A tryptophan on the side of a helix is the landmark of this site, flanked by glutamates and a run of small polar residues. It belongs to our target, a retrotransposon Copia-like N-terminal domain-containing protein from Cajanus cajan.

Target: MAEIREETKEQGKPLRSTYDLNSNDGPGNIITQVQLRGENYDEWARAMRASLRARRKWGFIDGAIKQPKEGTIEMEDWWTVQSTLVSWILNTIEPNLRSTISYMENARDLWEDIRERFSITN

Starting minibinder: SDEDLLRRILQSFAQALMGAGFSEEEVLEQLRKNAPEFAERKGLDLSEDEIDEILEEVMEEVKEDFNQ

The two are predicted to dock like this:
């Protein structure tokens, strides 16, 4: 049984391992070769979801991993992961589209804005 | 505090932009543009002067990062 899945659900609060980033998970990485061009939202979203799931970070996007309470030790880890996730998303957006992005303060809200803008169907 | 939250949001945002390859000028411009909007969307109880002070602090951190 995957230890991380138990960590994310068992107590309703993420464990410290949920925030871990591998040595090769720098914010400058291109985590998928599919660039968002607008018309290819479904293709881009599928590739990104697969890549984020492989890195055990999709829960930050779909809301399964909640922001910790203000003042907790985990809050700094939370914001570090947020900056990495936003950077990964931006690195897969075609440069000409970056000027149309409404920047959000966290990765989930940024993802949702992109989905609302570019998704034709669900 | 609301001040600490805005500071951390702006720091996270700047780090994300730097990871995405934005130039120093571009990061600073986006910080100036978005700081008031982040504060408003989060409902932070901060005056314009307080937002500007936090913004200047984060912009100085960014300038130092690019001068490393």
């Amino acid at each position: 049984m995957a230890e991380i899945r138990e960590e994310t659900k068992e107590q309703g609060k993420p464990l410290r391992s949920t925030y871990d980033l591998n040595s090769n998970d720098g914010p400058g990485n291109i985590i998928t070769q599919v660039q968002l061009r607008g018309e290819n939202y479904d293709e881009w979203a599928r590739a990104m979801r697969a890549s984020l799931r492989a890195r055990r970070k999709w829960g930050f996007i779909d809301g399964a991993i909640k922001q910790p309470k203000e003042g907790t030790i985990e809050m700094e880890d939370w914001w570090t992961v947020q900056s990495t996730l936003v950077s990964w998303i931006l690195n897969t957006i075609e440069p000409n589209l970056r000027s149309t992005i409404s920047y959000m303060e966290n990765a989930r809200d940024l993802w949702e804005d992109i989905r609302e803008r570019f998704s034709i169907t669900n | 505090s609301d001040e600490d939250l805005l500071r951390r949001i702006l720091q996270s945002f700047a780090q994300a932009l730097m990871g995405a390859g934005f130039s120093e000028e571009e990061v600073l411009e986006q910080l100036r543009k978005n700081a008031p909007e982040f504060a408003e969307r989060k409902g932070l109880d901060l005056s314009e002067d307080e937002i500007d002070e936090i913004l200047e602090e984060v912009m100085e951190e960014v300038k130092e990062d690019f001068n490393q």

Every structure and binding verdict here is computed, and none is measured. Swaps are always in the binder, which has 68 residues, so higher numbers are the target's. Each round modifies the best design so far and is compared with it.

## Round 1: Positions 1 and 38

Do Ser1→Asn and Phe38→His reduce affinity?

Result: Yes, predicted affinity drops sharply. The binder's first residue loses its backbone hydrogen bond to Glu70. On helix 2, His38 hydrogen-bonds to Glu105 but gives up phenylalanine's packing against Met104 and Glu105. Either loss could matter.

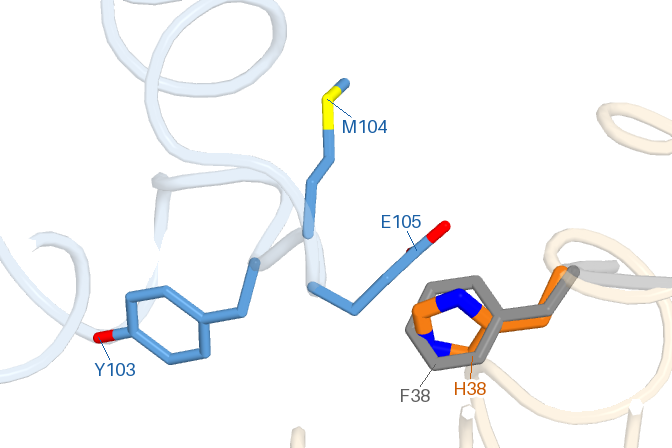
Phe38→His beside Tyr103, Met104 and Glu105, with the old side chain gray, the new one orange and target residues blue. Dashes in these pictures mark polar contacts in a single prediction; only those that persist from model to model count as bonds in the text.

## Round 2: Position 42

Is Lys42→Tyr a favourable change?

Result: Yes, the prediction is favourable, and Tyr42 carries forward. Lysine packed against Glu105. Tyrosine keeps that contact, adds a hydrogen bond to it and reaches Trp79. Bridging the two probably explains the gain.

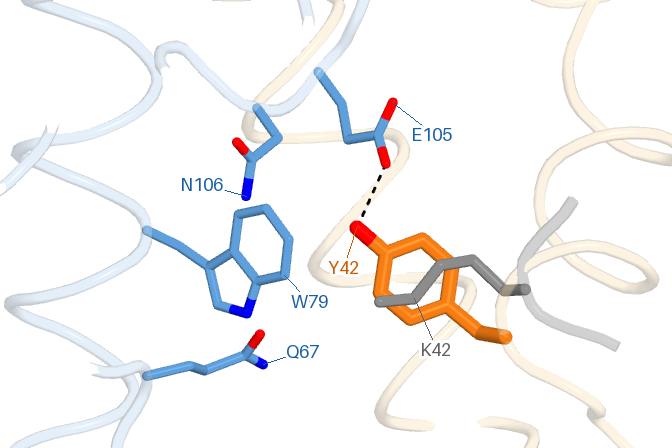
Lys42→Tyr with target Gln67, Trp79, Glu105 and Asn106.

## Round 3: Position 20

Does Ala20→Thr strengthen, weaken or preserve binding?

Result: It weakens it, by this estimate. Threonine, on helix 1, still touches Leu90 and adds a hydrogen bond to Ser87, but the backbone bond to Arg98 disappears. A branched side chain may be too bulky for this close approach.

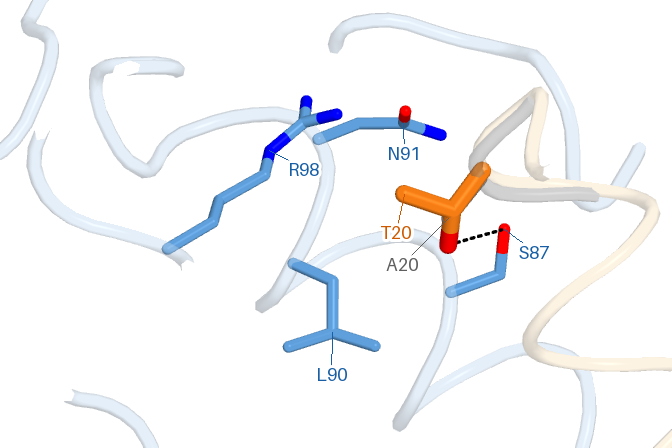
Ala20→Thr with target Ser87, Leu90, Asn91 and Arg98.

## Round 4: Positions 12, 19 and 30

Does a variant with Ser12→Asn, Gly19→Ser and Gln30→Phe outperform the best design so far?

Result: No, it is predicted to underperform badly, with no reliable binding pose. Ser12 hydrogen-bonded to Trp79's backbone, Gly19's backbone bonded to Ser87 and Asn91, and Gln30 lay against Tyr103. All three grow, so crowding is plausible.

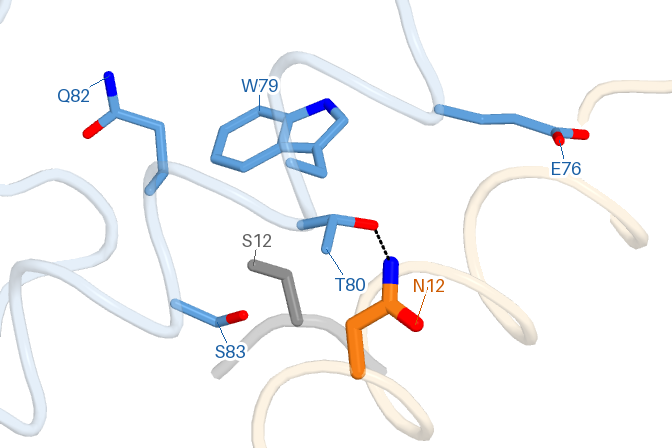
Ser12→Asn with target Glu76, Trp79, Thr80, Gln82 and Ser83.

## Round 5: Positions 9 and 22

Before we order Ile9→Trp with Phe22→Lys, does the pair hurt binding?

Result: Yes, modelled binding suffers greatly, and the pose becomes uncertain. Ile9 fitted against Trp79 and Glu105, while Phe22, in a loop, touched Tyr103. Tryptophan may overfill the first spot, and lysine trades an aromatic contact for a charge.

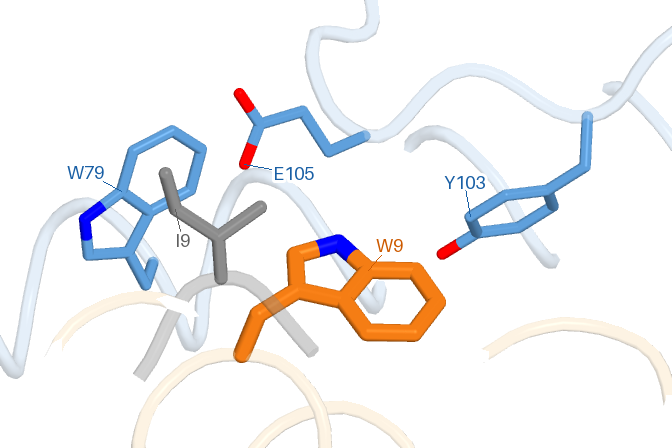
Ile9→Trp with target Trp79, Tyr103 and Glu105.

## Round 6: Position 17

Would we regret ordering Leu17→Phe?

Result: Probably, since predicted binding gets worse. Leucine on helix 1 rested against Tyr103, and phenylalanine touches both Tyr103 and Leu90. The added contact doesn't explain the decline.

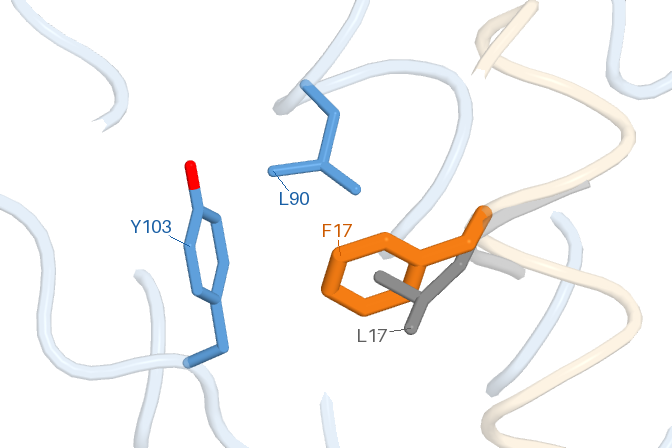
Leu17→Phe with target Leu90 and Tyr103.

## Round 7: Positions 5, 17 and 19

Do Leu5→Ala, Leu17→Glu and Gly19→Ala lower affinity?

Result: Yes, expected affinity falls steeply, and no dependable pose emerges. Leu5 only grazed Glu70 and Trp79. Glutamate puts a charge where leucine met Tyr103, and alanine adds a methyl where the backbone approached Ser87 and Asn91. The effects can't be separated.

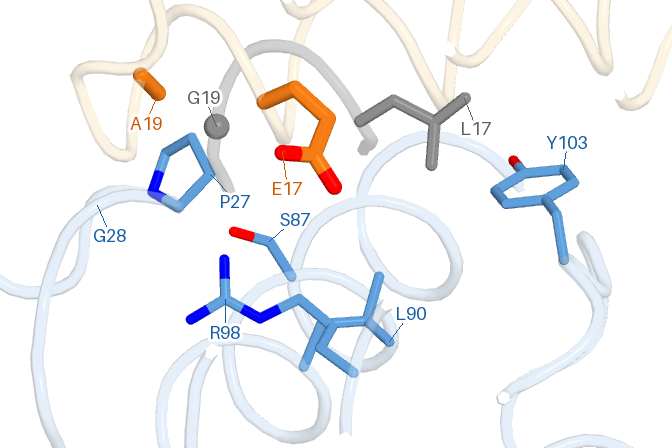
Gly19→Ala and Leu17→Glu with target Pro27, Gly28, Ser87, Leu90, Arg98 and Tyr103.

## Round 8: Positions 13 and 41

Are Phe13→Gln and Arg41→His favourable together?

Result: No, they are computed to be very unfavourable, leaving the pose in doubt. Phe13 covered Tyr103, Met104 and Glu105, and Arg41 formed a salt bridge with Glu105. Glutamine lacks the ring, and histidine is shorter and mostly uncharged, so both grips on this target loop may loosen.

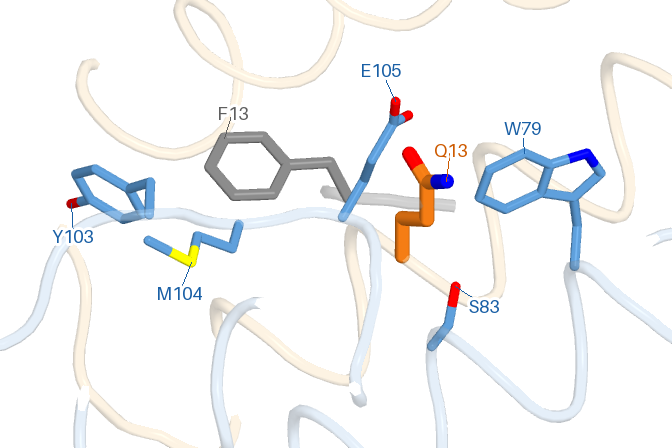
Phe13→Gln with target Trp79, Ser83, Tyr103, Met104 and Glu105.

## Round 9: Positions 9, 17 and 34

What is the best estimate for Ile9→Phe, Leu17→Val and Asn34→Gly?

Result: Predicted binding weakens greatly, with no convincing pose. Position 9 again gains bulk beside Trp79 and Glu105, while valine shortens the reach toward Tyr103. Asn34 only brushed Tyr103, but glycine could destabilise helix 2. Any of these might contribute.

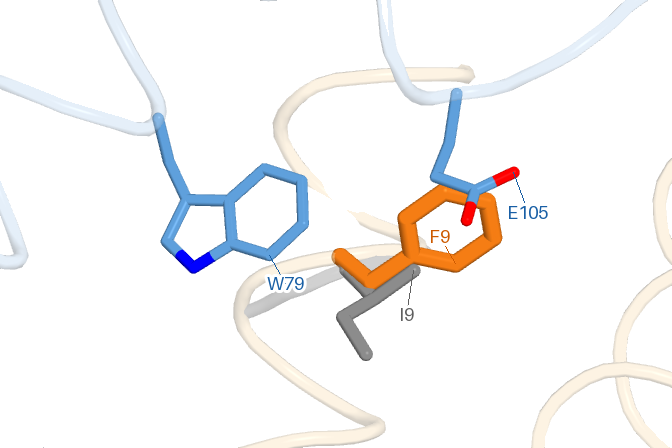
Ile9→Phe laid onto the earlier design's pose, with target Trp79 and Glu105.

## Round 10: Position 41

Does the Arg41→Asp variant beat the best design so far?

Result: No, it falls far behind in the prediction and finds no trustworthy pose. This lone swap replaces the salt-bridge partner of Glu105 with another negative charge. Lost attraction and new repulsion are the likely causes.

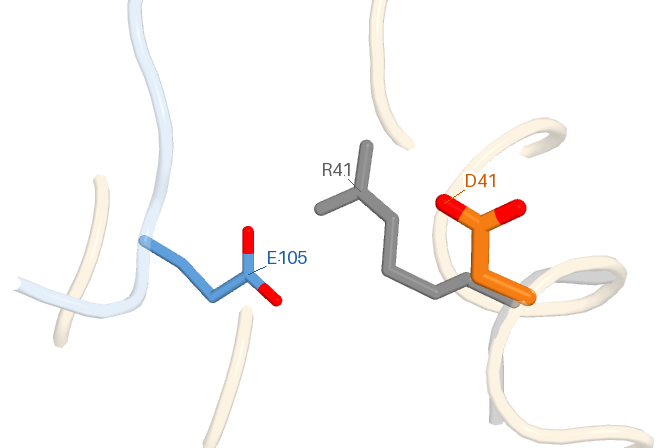
Arg41→Asp laid onto the earlier design's pose, with target Glu105.

## Round 11: Positions 8 and 15

Would Arg8→Lys with Gln15→Arg hurt binding?

Result: No, the pair is essentially neutral in the model and is not kept. On helix 1, lysine preserves arginine's salt bridge to Glu76 and its contact with Trp79, though not the hydrogen bond to Thr80. Position 15 just skims Ser83 either way.

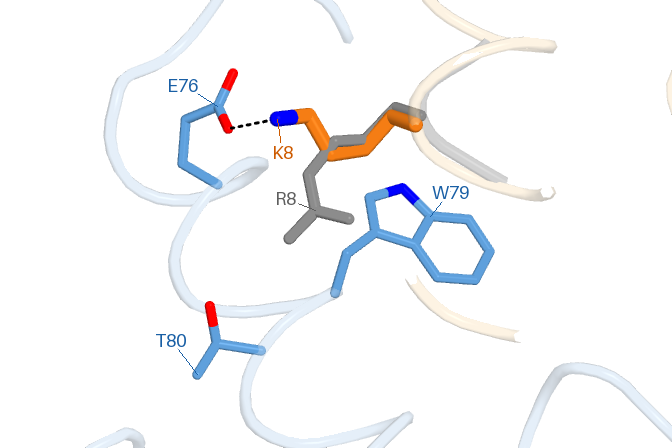
Arg8→Lys with target Glu76, Trp79 and Thr80.

## Round 12: Positions 38 and 65

Are Phe38→Ile and Asp65→Ala swaps we'd regret?

Result: No, predicted binding improves, and both carry forward. Isoleucine packs against Glu105 as phenylalanine did, and position 65 on helix 3 makes no lasting target contact before or after. The contacts don't reveal which swap helps, or why.

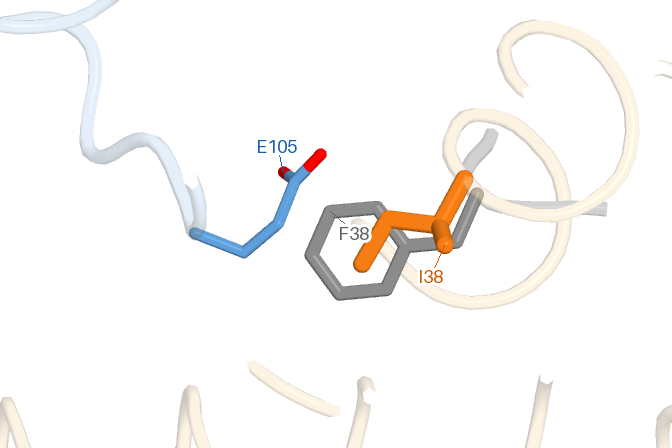
Phe38→Ile with target Glu105.

## Round 13: Positions 8 and 13

Do Arg8→Met and Phe13→Tyr reduce affinity?

Result: No, computed affinity holds about steady, and the pair is set aside. Methionine loses the Glu76 salt bridge and Thr80 hydrogen bond but lies along Met75, Glu76 and Trp79. Tyrosine keeps the ring's contacts and adds a hydrogen bond to Tyr103's backbone. Gains may offset losses.

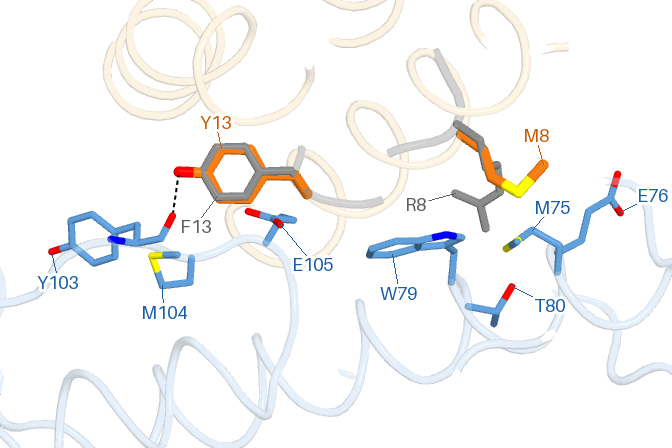
Phe13→Tyr and Arg8→Met with target Met75, Glu76, Trp79, Thr80, Tyr103, Met104 and Glu105.

## Round 14: Positions 8, 13 and 42

Is the combination of Arg8→Gly, Phe13→Gln and Tyr42→Phe favourable?

Result: No, the prediction is strongly unfavourable, and the pose is unresolved. Glycine removes the side chain that met Glu76, Trp79 and Thr80. Position 13 loses its ring, and position 42 loses the hydroxyl available to Glu105. No single swap can be blamed.

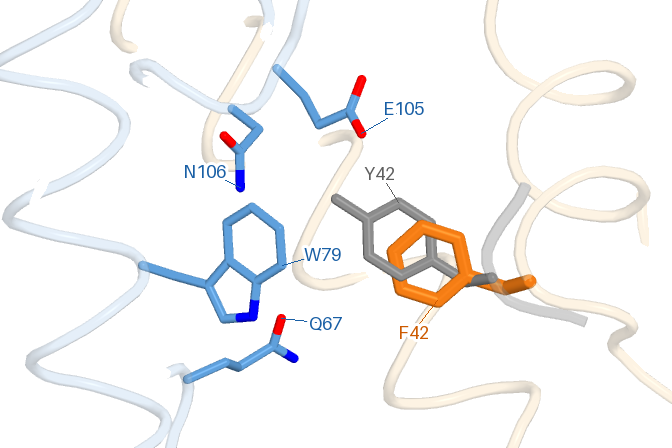
Tyr42→Phe laid onto the earlier design's pose, with target Gln67, Trp79, Glu105 and Asn106.

## Round 15: Position 12

Does Ser12→Asn alone strengthen, weaken or preserve binding?

Result: It weakens it greatly, by this estimate. Asparagine still touches Trp79, and its backbone bonds to Ser83, but serine's hydrogen bond to the Trp79 backbone is gone. A short hydroxyl seems to suit this gap, so the swap may also have contributed in round 4.

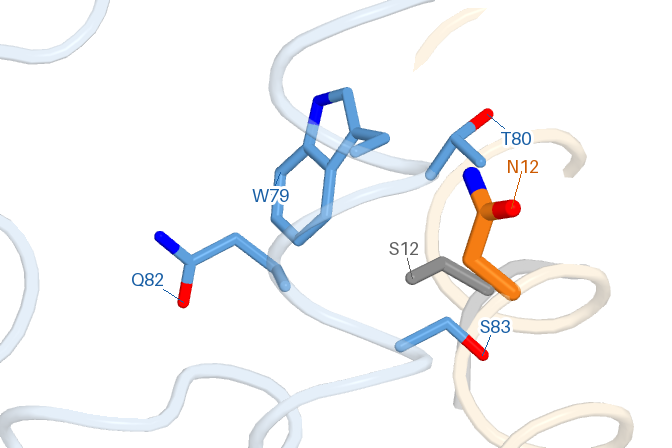
Ser12→Asn with target Trp79, Thr80, Gln82 and Ser83.

## Round 16: Positions 7, 42 and 46

Does a variant with Arg7→Lys, Tyr42→Gln and Leu46→Gly outperform the best design so far?

Result: Yes, it is predicted to bind better, and all three carry forward. Like tyrosine, Gln42 touches Trp79 and hydrogen-bonds to Glu105, so that bridge apparently needs no ring. Positions 7 and 46 stay clear of the target, while Leu5 gains a contact with Met75. The credit belongs to the set.

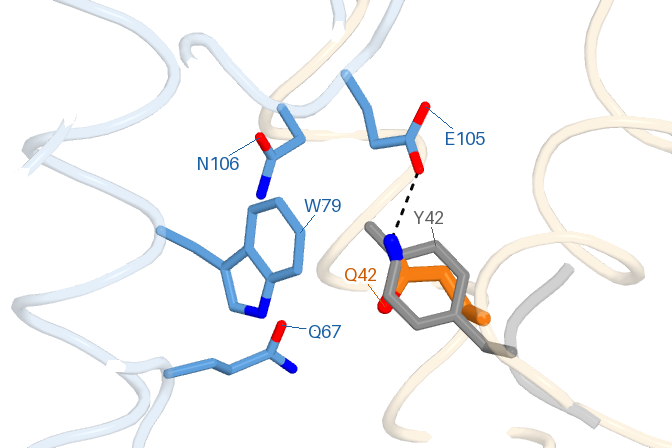
Tyr42→Gln with target Gln67, Trp79, Glu105 and Asn106.

## Round 17: Positions 20 and 22

Before ordering, should we expect Ala20→Ile with Phe22→Asn to hurt binding?

Result: Yes, modelled binding suffers badly, with no credible pose. Ala20 sat against Leu90, its backbone bonded to Ser87 and Arg98, and Phe22 leaned on Arg98 and Tyr103. Isoleucine may crowd the site, as suspected for threonine, while asparagine gives up the aromatic surface.

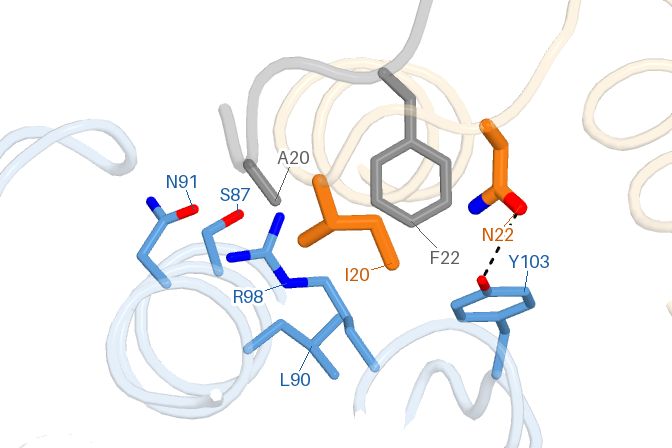
Ala20→Ile and Phe22→Asn with target Ser87, Leu90, Asn91, Arg98 and Tyr103.

## What this target wants

The best design overall comes from round 16 and carries Arg7→Lys, Phe38→Ile, Lys42→Gln, Leu46→Gly and Asp65→Ala. It is predicted to bind far better than the start, with a confidently modelled interface.

Final design: SDEDLLKRILQSFAQALMGAGFSEEEVLEQLRKNAPEIAERQGLDGSEDEIDEILEEVMEEVKEAFNQ

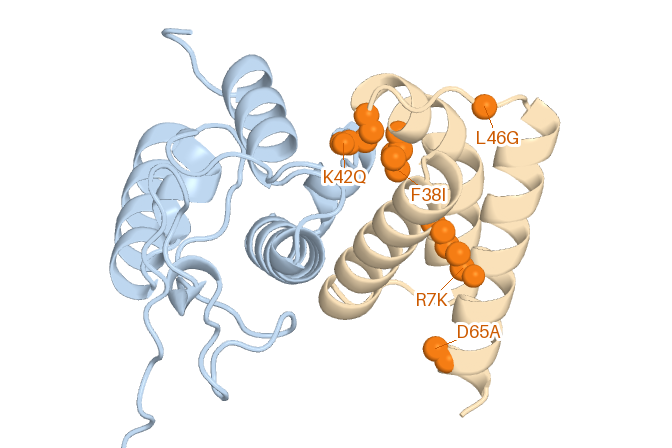
The whole final complex, target pale blue and binder pale orange, with side chains that differ from the start as orange spheres.

The predictions favour a binder whose first helix lies close along the target from Trp79 to Asn91. That means serine at 12 and alanine at 20, with Ala16 and Gly19 as the other small residues on this face. Position 8 accepts a long side chain against Glu76 and Trp79, charged or not in the combinations tried.

Around Tyr103 to Glu105, they favour Ile9, Leu17 and aromatic rings at 13 and 22, though only position 17 was tested alone. Helix 2 addresses Glu105 with hydrophobic packing from 38, a positive charge at 41, and glutamine or tyrosine at 42, which hydrogen-bonds to it while touching Trp79.

The clearest things to avoid, on these predictions, are a negative charge at 41 and extra bulk at 12, 17 or 20. Larger residues at 9 or 19 and the loss of either ring are also suspect, but were only tried alongside other swaps.